A two-helix minibinder against Monocercomonoides exilis cofilin/ADF

The binder covers a patch of cofilin/ADF from Monocercomonoides exilis made up of the edge of a strand, a short helix and the loops beside them. The binder is 65 residues long and lays two helices across this surface. Every structure and binding outcome here comes from computation, and none from experiment.

Target sequence: MSYTTVGAIQVKNEEEVREVVADIKNDATETNFVVLGYEDGKSNCIQLVAKGTEGIAGVLPLMTPTFMGYAYIRVISGDAESRRPKFIFISFSGESVSLVKKGKMGTHVSSINTLFGYSHIQVQASLPSELDEADLMDKVKKASGADYDSGSNKGGYTSKVTEIKAEGSKAFSS

Starting binder sequence: GMTSEEMYQRHLRKNEAEAAKLLAKLESGIHESEQAREAYERFYRETRASIKLLKKLIRKAKARQ

Computed backbone of the complex, before any changes:
């Protein structure tokens, strides 16, 4: 067991985490998602929580009121002639996570991005209902722009976060 | 490596413990406010929904063995 500094965070068993991410980017592997979370009692230590082949459906059960962490998901999008792997980044902090922890988590996002690499969309959420698969796939299609030529979906383009949700009790009123 | 089943079972145990804590809180009837009570009910419901999904994923993982 080892801890490695990556920007603002420590990563438990970094080599294992990077191997999972490399698998996700490699179309020859079936691995298509990873979830990272914080080690109990440590606010800056990231660890592997789950990986698998279930895509978005494998991520959602982990997104509960007390969970805070990140997901990286490979999905296939596009019409029959241009089906391509696309990558989704999710930053999740459940409703019962304290404001202090939510604020600290925000300072870690860029460090997590150095672990995951490129993503076509980035989503910040506090409820699993914000991570509906059909909605996420629509956002991926919009970010790609590929469906416009086929007339099969909404036209347009986007290469960034399509929705960000900040928790209301974090208004910095005092 | 760690199997998806083992990872999901670990998380299932965590969520079952959290659901038990939430249920005890709701049964106590002692809450800071009506908004707090409503939040605990929502958290309990969401945690129970996660437990149901995790059990389903675990059954699928076992069936593939």
């Amino acid at each position: 067991m080892s801890y490695t500094t990556v920007g603002a965070i420590q990563v438990k068993n970094e080599e294992e985490v990077r191997e999972v991410v490399a698998d996700i980017k490699n179309d020859a592997t079936e691995t298509n998602f990873v979830v990272l979370g914080y080690e109990d009692g440590k606010s800056n230590c990231i660890q592997l929580v789950a990986k698998g082949t279930e895509g978005i459906a494998g991520v959602l059960p982990l997104m509960t009121p007390t969970f805070m962490g990140y997901a990286y998901i490979r999905v296939i999008s596009g019409d029959a002639e241009s089906r391509r792997p696309k990558f989704i980044f999710i930053s999740f902090s459940g409703e019962s996570v304290s404001l202090v922890k939510k604020g600290k988590m925000g300072t870690h996002v860029s460090s997590i991005n150095t672990l995951f690499g490129y993503s076509h969309i980035q989503v910040q959420a506090s409820l699993p209902s914000e991570l509906d698969e059909a909605d996420l796939m629509d956002k991926v299609k919009k970010a790609s722009g590929a469906d416009y030529d086929s007339g099969s979906n909404k036209g347009g383009y986007t290469s960034k976060v399509t929705e960000i949700k900040a928790e209301g009790s974090k208004a910095f009123s005092s | 490596g760690m199997t998806s089943e083992e990872m999901y079972q670990r998380h299932l145990r965590k969520n079952e413990a959290e659901a038990a804590k939430l249920l005890a809180k709701l049964e106590s009837g002692i809450h800071e406010s009506e908004q707090a009570r409503e939040a605990y009910e929502r958290f309990y419901r969401e945690t129970r929904a996660s437990i149901k999904l995790l059990k389903k994923l675990i059954r699928k993982a076992k069936a593939r063995q």

Each design makes substitutions in the best binder so far, called the template, and is compared with it. At the start, the binder's first helix runs from the target's Ala50 and Lys51 to its Thr66 and Phe67, while the second crosses Pro61, Pro65 and Glu95.

Think of S4R/H11Y/E18G/R42Q as a large predicted downgrade to binding. In the template, binder Ser4 hydrogen-bonds to the target's Lys51 backbone, His11 rests on its Leu62 and Phe67, Glu18 touches its Thr66, and Arg42 forms a salt bridge with its Glu95. The variant cannot be placed reliably, and no single substitution can be blamed. The template stays.

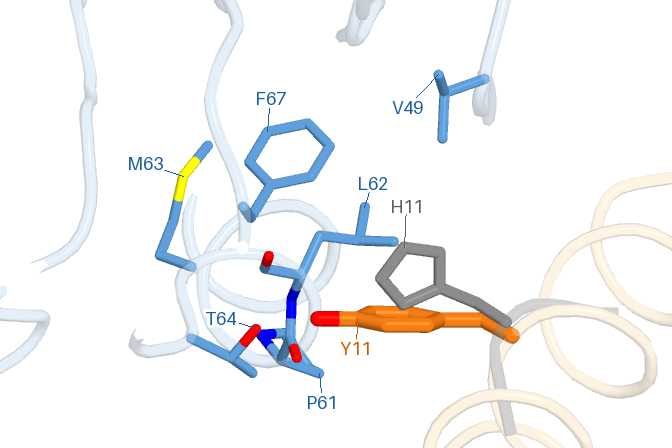
H11Y overlaid on the template's pose near target Leu62 and Phe67, with the old side chain gray, the new one orange and target residues blue. The close-ups each come from a single predicted structure, whose polar contacts are dashed; a bond that most other predictions lack is treated as absent in the text.

With R48M introduced, predicted affinity holds steady. Neither arginine nor methionine at this second-helix position keeps contact with the target, which probably explains the indifference. The substitution is not kept.

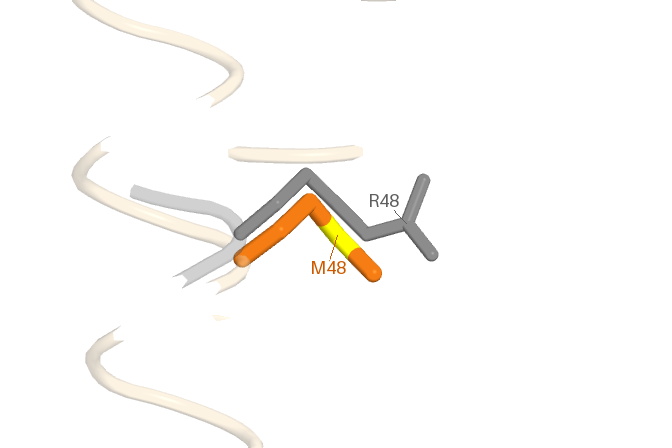
R48M, with no target residue near enough to draw.

In the E18T variant, the modelled interaction is greatly weakened. Binder Glu18 lies against the target's Thr66, and replacing it is enough to leave the complex without a dependable pose. Glutamate's reach or charge may matter at this polar loop, though so modest a contact hardly explains the size of the loss. Glu18 stays.

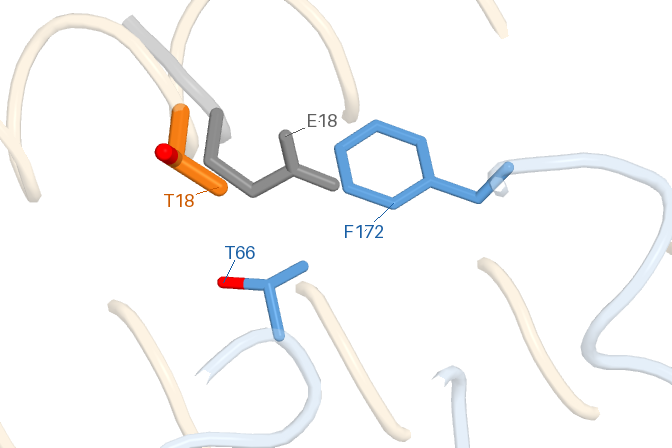
E18T with target Thr66 and Phe172.

M7N/L57F is flagged for a large predicted affinity loss. Binder Met7 covers the target's Ala50 and Lys51, whereas asparagine shifts to Val49 and hydrogen-bonds to its backbone. Phe57 extends the leucine's contact with target Pro61 to Glu54, Ala57 and Gly58. Added contacts need not mean a better fit: lost nonpolar cover at 7 or crowding at 57 could be responsible. Both are dropped.

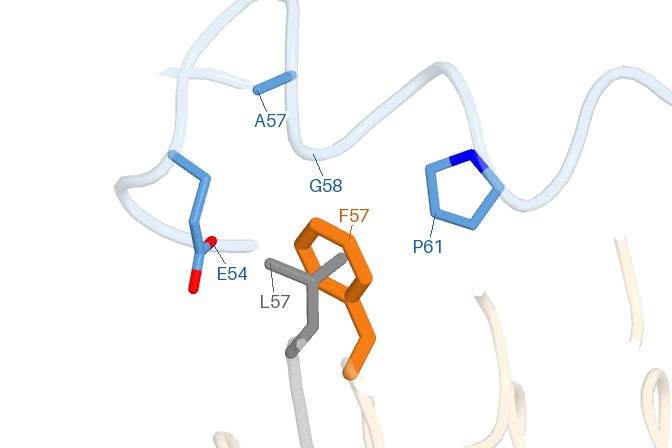
L57F with target Glu54, Ala57, Gly58 and Pro61.

M7D/H11I/N15F/S50V amounts to a severe predicted downgrade, and is discarded. No trustworthy pose emerges. Aspartate puts a charge where binder Met7 lay on the strand, and isoleucine removes the polar ring of His11. Phenylalanine enlarges Asn15, which only grazed the target, and valine lacks the hydroxyl of Ser50, a hydrogen-bond partner of the target's Pro61 backbone. Any of these could contribute.

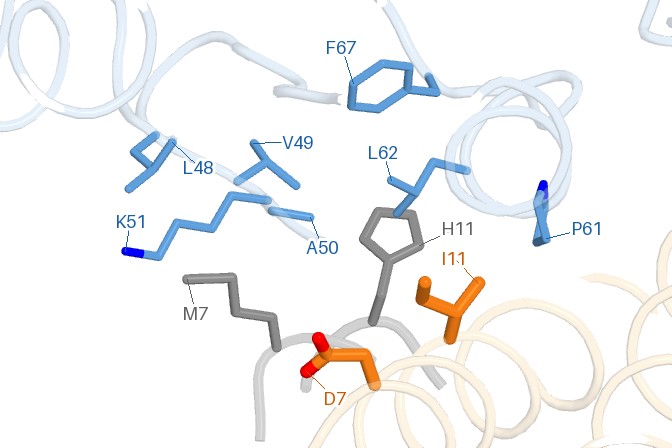
H11I and M7D with target Leu48 through Lys51, Leu62 and Phe67.

With S4A/L57A introduced, predicted affinity falls sharply. Binder Ser4 loses the hydroxyl available to the target's Lys51 backbone, and Leu57 loses most of the side chain that met its Pro61. The pose becomes uncertain, perhaps because this end of the interface needs one or both anchors. The template is unchanged.

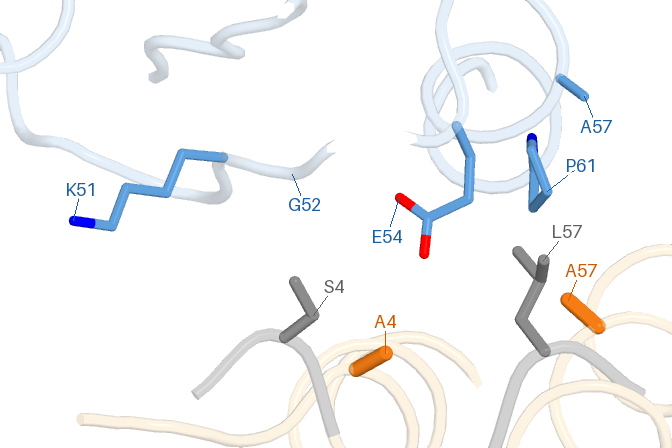
L57A and S4A with target Lys51, Gly52, Glu54 and Pro61.

In the E18Q/R64Y variant, the computed interaction is much weaker, and the pair is set aside. Again the binder finds no reliable placement. Its Arg64 only brushed the target's Glu54, while glutamine keeps the length of Glu18 but removes its charge. This hints that the charge matters, although the tyrosine cannot be ruled out.

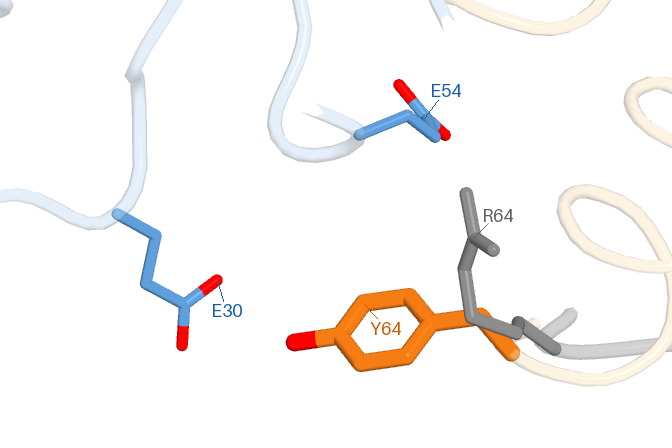
R64Y with target Glu30 and Glu54.

H11N/E46H is flagged for a predicted affinity gain, and becomes the template. Binder Asn11 keeps the histidine's contact with target Leu62, gives up Phe67 and hydrogen-bonds to the Val49 backbone. Binder Glu46 sat on target Pro65, close to the like-charged Glu95. Histidine removes that pairing, hydrogen-bonds to the target's Met63 backbone and nestles against Thr64, Pro65 and Pro128. Relieved repulsion and new backbone bonds are plausible causes, but the two substitutions cannot be separated.

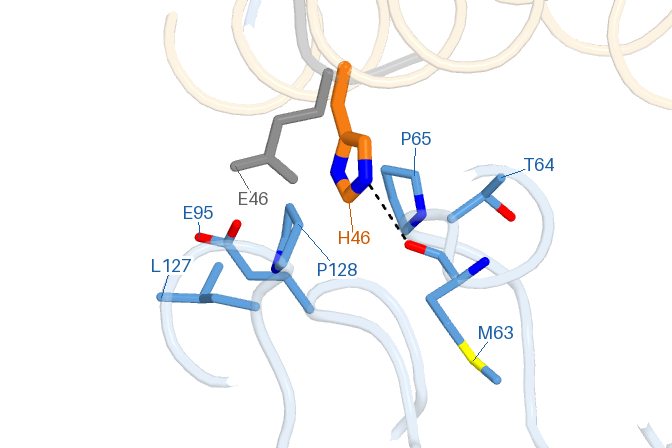
E46H with target Met63, Thr64, Pro65, Glu95 and Pro128.

Think of L22Y as neutral for predicted binding. Binder Leu22 has no lasting contact with the target, and the longer tyrosine only skims its Pro65 and Thr66, apparently too lightly to help. Leucine stays.

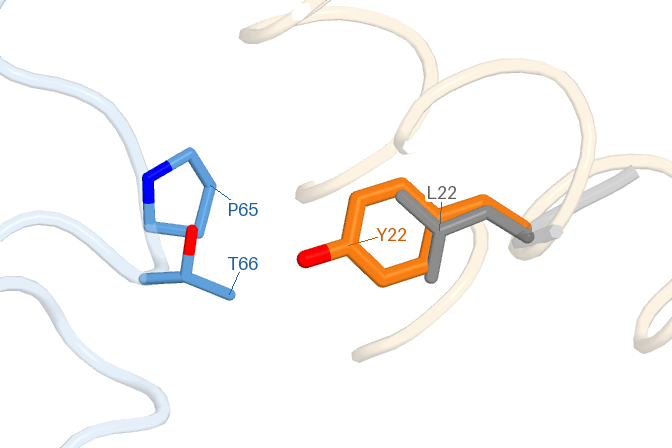
L22Y with target Pro65 and Thr66.

With Y8F introduced, predicted affinity rises. In the current template, binder Tyr8 lies against the target's Phe33 and hydrogen-bonds to its Glu54. Phenylalanine gives up that bond but fits against both residues. A hydroxyl must shed water to enter an interface, and here its bond may not repay the cost. Phe8 joins the template.

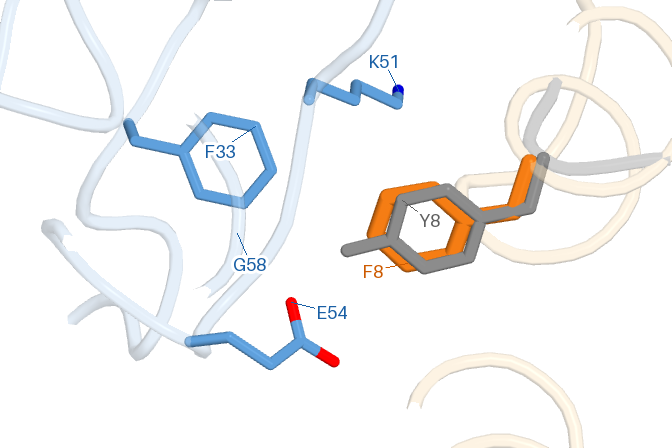
Y8F with target Phe33, Lys51, Glu54 and Gly58.

In the M7F/L22Y variant, the modelled interaction is preserved. Binder Phe7 covers the same target stretch as methionine, Leu48 through Lys51, and Tyr22 again just reaches the loop. Binder Arg64 gains a salt bridge to target Glu30, while Arg10 loses its hydrogen bonds to the Leu48 and Val49 backbone. These shifts may offset each other. Neither substitution is adopted here.

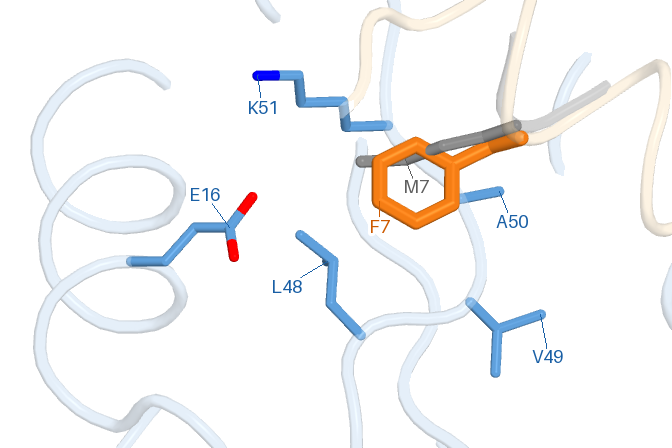
M7F with target Glu16 and Leu48 through Lys51.

R42Y/H46F is flagged for a steep predicted affinity loss. Binder Tyr42 scarcely reaches the target's Glu95, so the arginine's salt bridge is gone. Phe46 fills much the same site as histidine but cannot hydrogen-bond through its ring to the target's Met63 backbone. Nonpolar contact seems a poor replacement for one or both polar links, and the template stands.

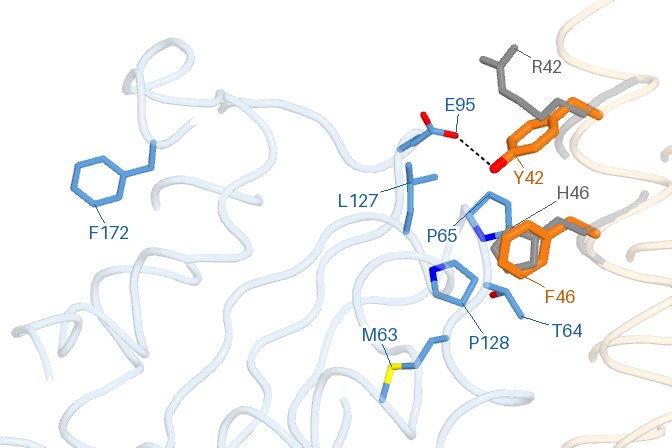
H46F and R42Y with target Met63, Pro65, Glu95 and Pro128.

Think of E18Y/F43N/H46Q/L57M as a major predicted downgrade. Binder Tyr18 and Asn43 both hydrogen-bond to the target's Ser96, but Gln46 retains only Pro65 from the histidine's site, and Met57 slips off target Pro61. Binder Phe8 also loses its hold on target Phe33 and Glu54. The damage is spread across both helices, so its source is unclear. None is kept.

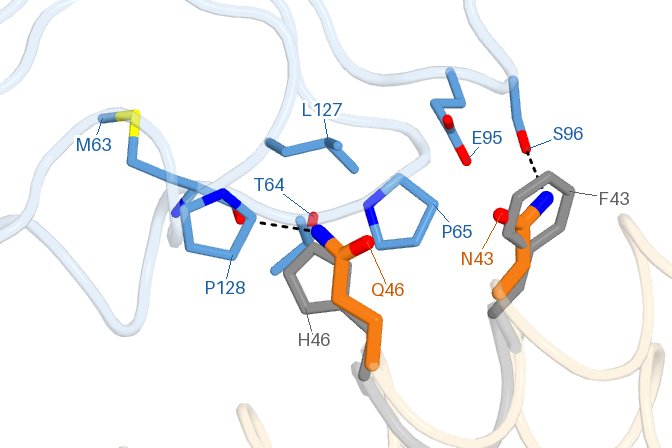
H46Q and F43N with target Met63, Pro65, Glu95 and Ser96.

With F43M introduced, computed affinity stays level. Like the binder's phenylalanine, methionine rests on target Pro65 and Glu95, although it no longer reaches Ser96. A sizeable nonpolar side chain appears sufficient here. With no gain, Phe43 remains.

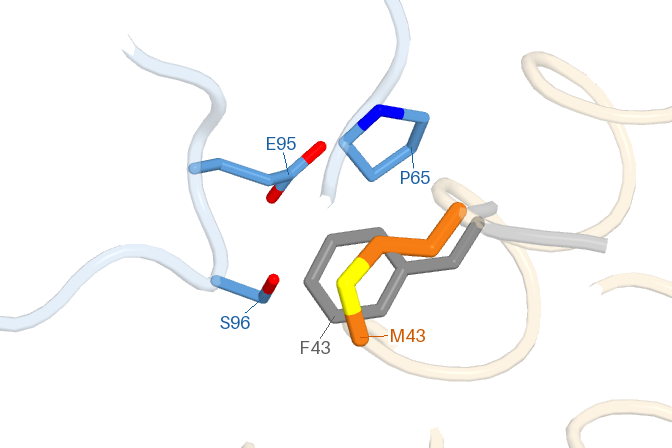
F43M with target Pro65, Glu95 and Ser96.

In the F8Q/A49L variant, the predicted interaction is maintained. Binder Gln8 makes only glancing contact around the target's Phe33, Leu49 loses the alanine's contact with target Phe172, and binder Ser4 settles closer against target Lys51. The contacts do not explain why so little is lost, but a ring at 8 seems dispensable in this combination. The template stays.

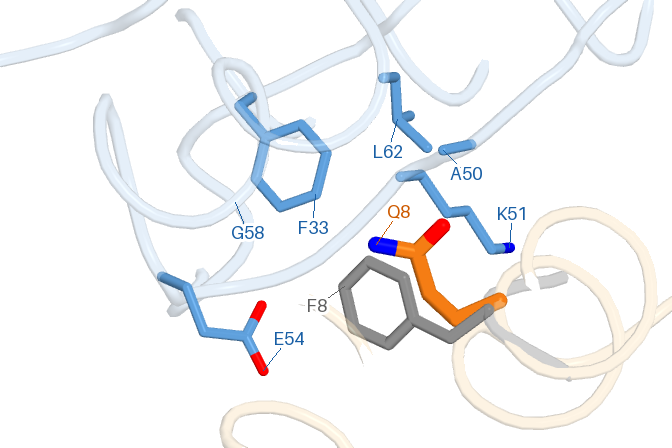
F8Q with target Phe33, Ala50, Glu54, Gly58 and Leu62.

G1P/M7W/R10N/R45M is flagged for a heavy predicted affinity loss, and is not kept. Binder position 1 still only grazes the target's Glu16, and position 45 stays clear of the target. Trp7 loses the methionine's contact with target Lys51, and Asn10 lacks the arginine's hydrogen bonds to the Leu48 and Val49 backbone. These strand contacts are the likelier cause, though losing the Arg10 bonds was tolerated with M7F/L22Y.

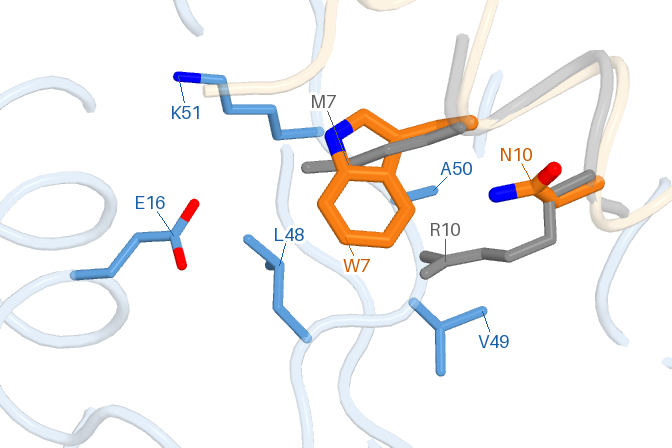
M7W and R10N with target Glu16 and Leu48 through Lys51.

Think of S4T/M7F/K14R/N15I as a predicted upgrade, and the new template. Binder Thr4 keeps the hydrogen bond to the target's Lys51 backbone and adds contact with Gly52, while Phe7 covers the strand as methionine did. Binder Lys14 had no steady partner, but arginine hydrogen-bonds to the target's Leu62 backbone and Thr64 and lies on Phe67. Ile15 sits on target Thr64, which asparagine only brushed, and binder Glu18 now hydrogen-bonds to Thr64 and Thr66. M7F brought no gain alongside L22Y, so a tighter grip on the loop is a reasonable explanation, though no substitution is isolated.

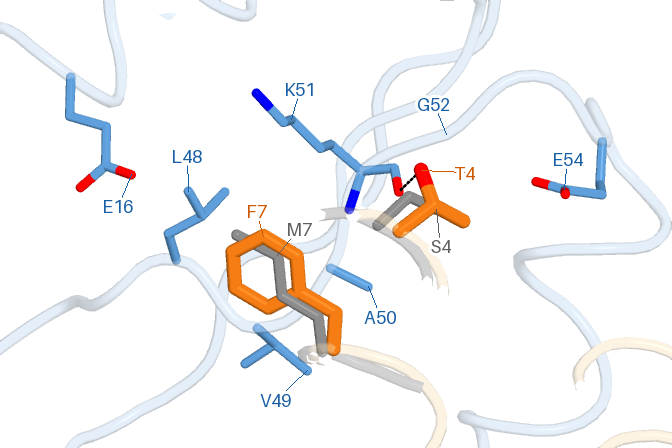
M7F and S4T with target Leu48 through Gly52.

This last design is the best overall, with a confidently modelled interface and far better predicted binding than the start. It carries S4T/M7F/Y8F/H11N/K14R/N15I/E46H.

Final binder sequence: GMTTEEFFQRNLRRIEAEAAKLLAKLESGIHESEQAREAYERFYRHTRASIKLLKKLIRKAKARQ

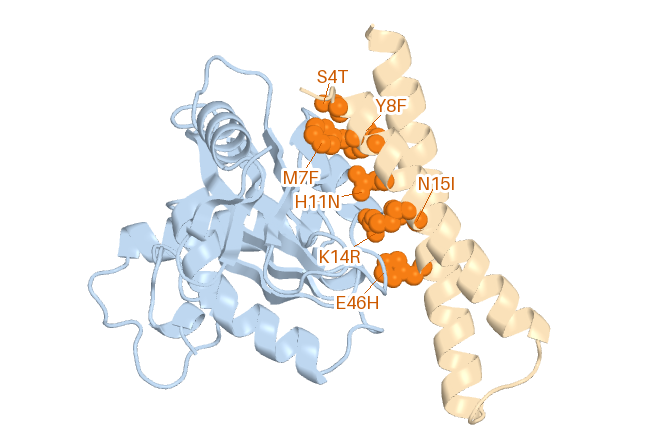
The final complex, with the target pale blue, the binder pale orange and side chains that differ from the start as orange spheres.

The predictions favor a binder that combines nonpolar cover with hydrogen bonds to the target's exposed backbone. Along the target's Leu48 to Lys51 strand, that means serine or threonine at binder position 4, methionine or phenylalanine at 7 and asparagine at 11, with phenylalanine preferred to tyrosine at 8 beside target Phe33. Across the target's Pro61 to Phe67 stretch, the best design uses Arg14, Ile15, Glu18, His46 and Ser50, with leucines at 53, 54 and 57 along the short helix. Near target Glu95, the predictions favor Arg42 and phenylalanine or methionine at 43.

They argue most directly against replacing binder Glu18. On evidence from combined substitutions, they also disfavor an acid at 46 beside target Glu95, a short polar residue or tryptophan at 7, and giving up Arg42, His46 or Leu57. The substitutions tried at binder positions 22 and 48, on or beyond the rim of the interface, offer no predicted benefit.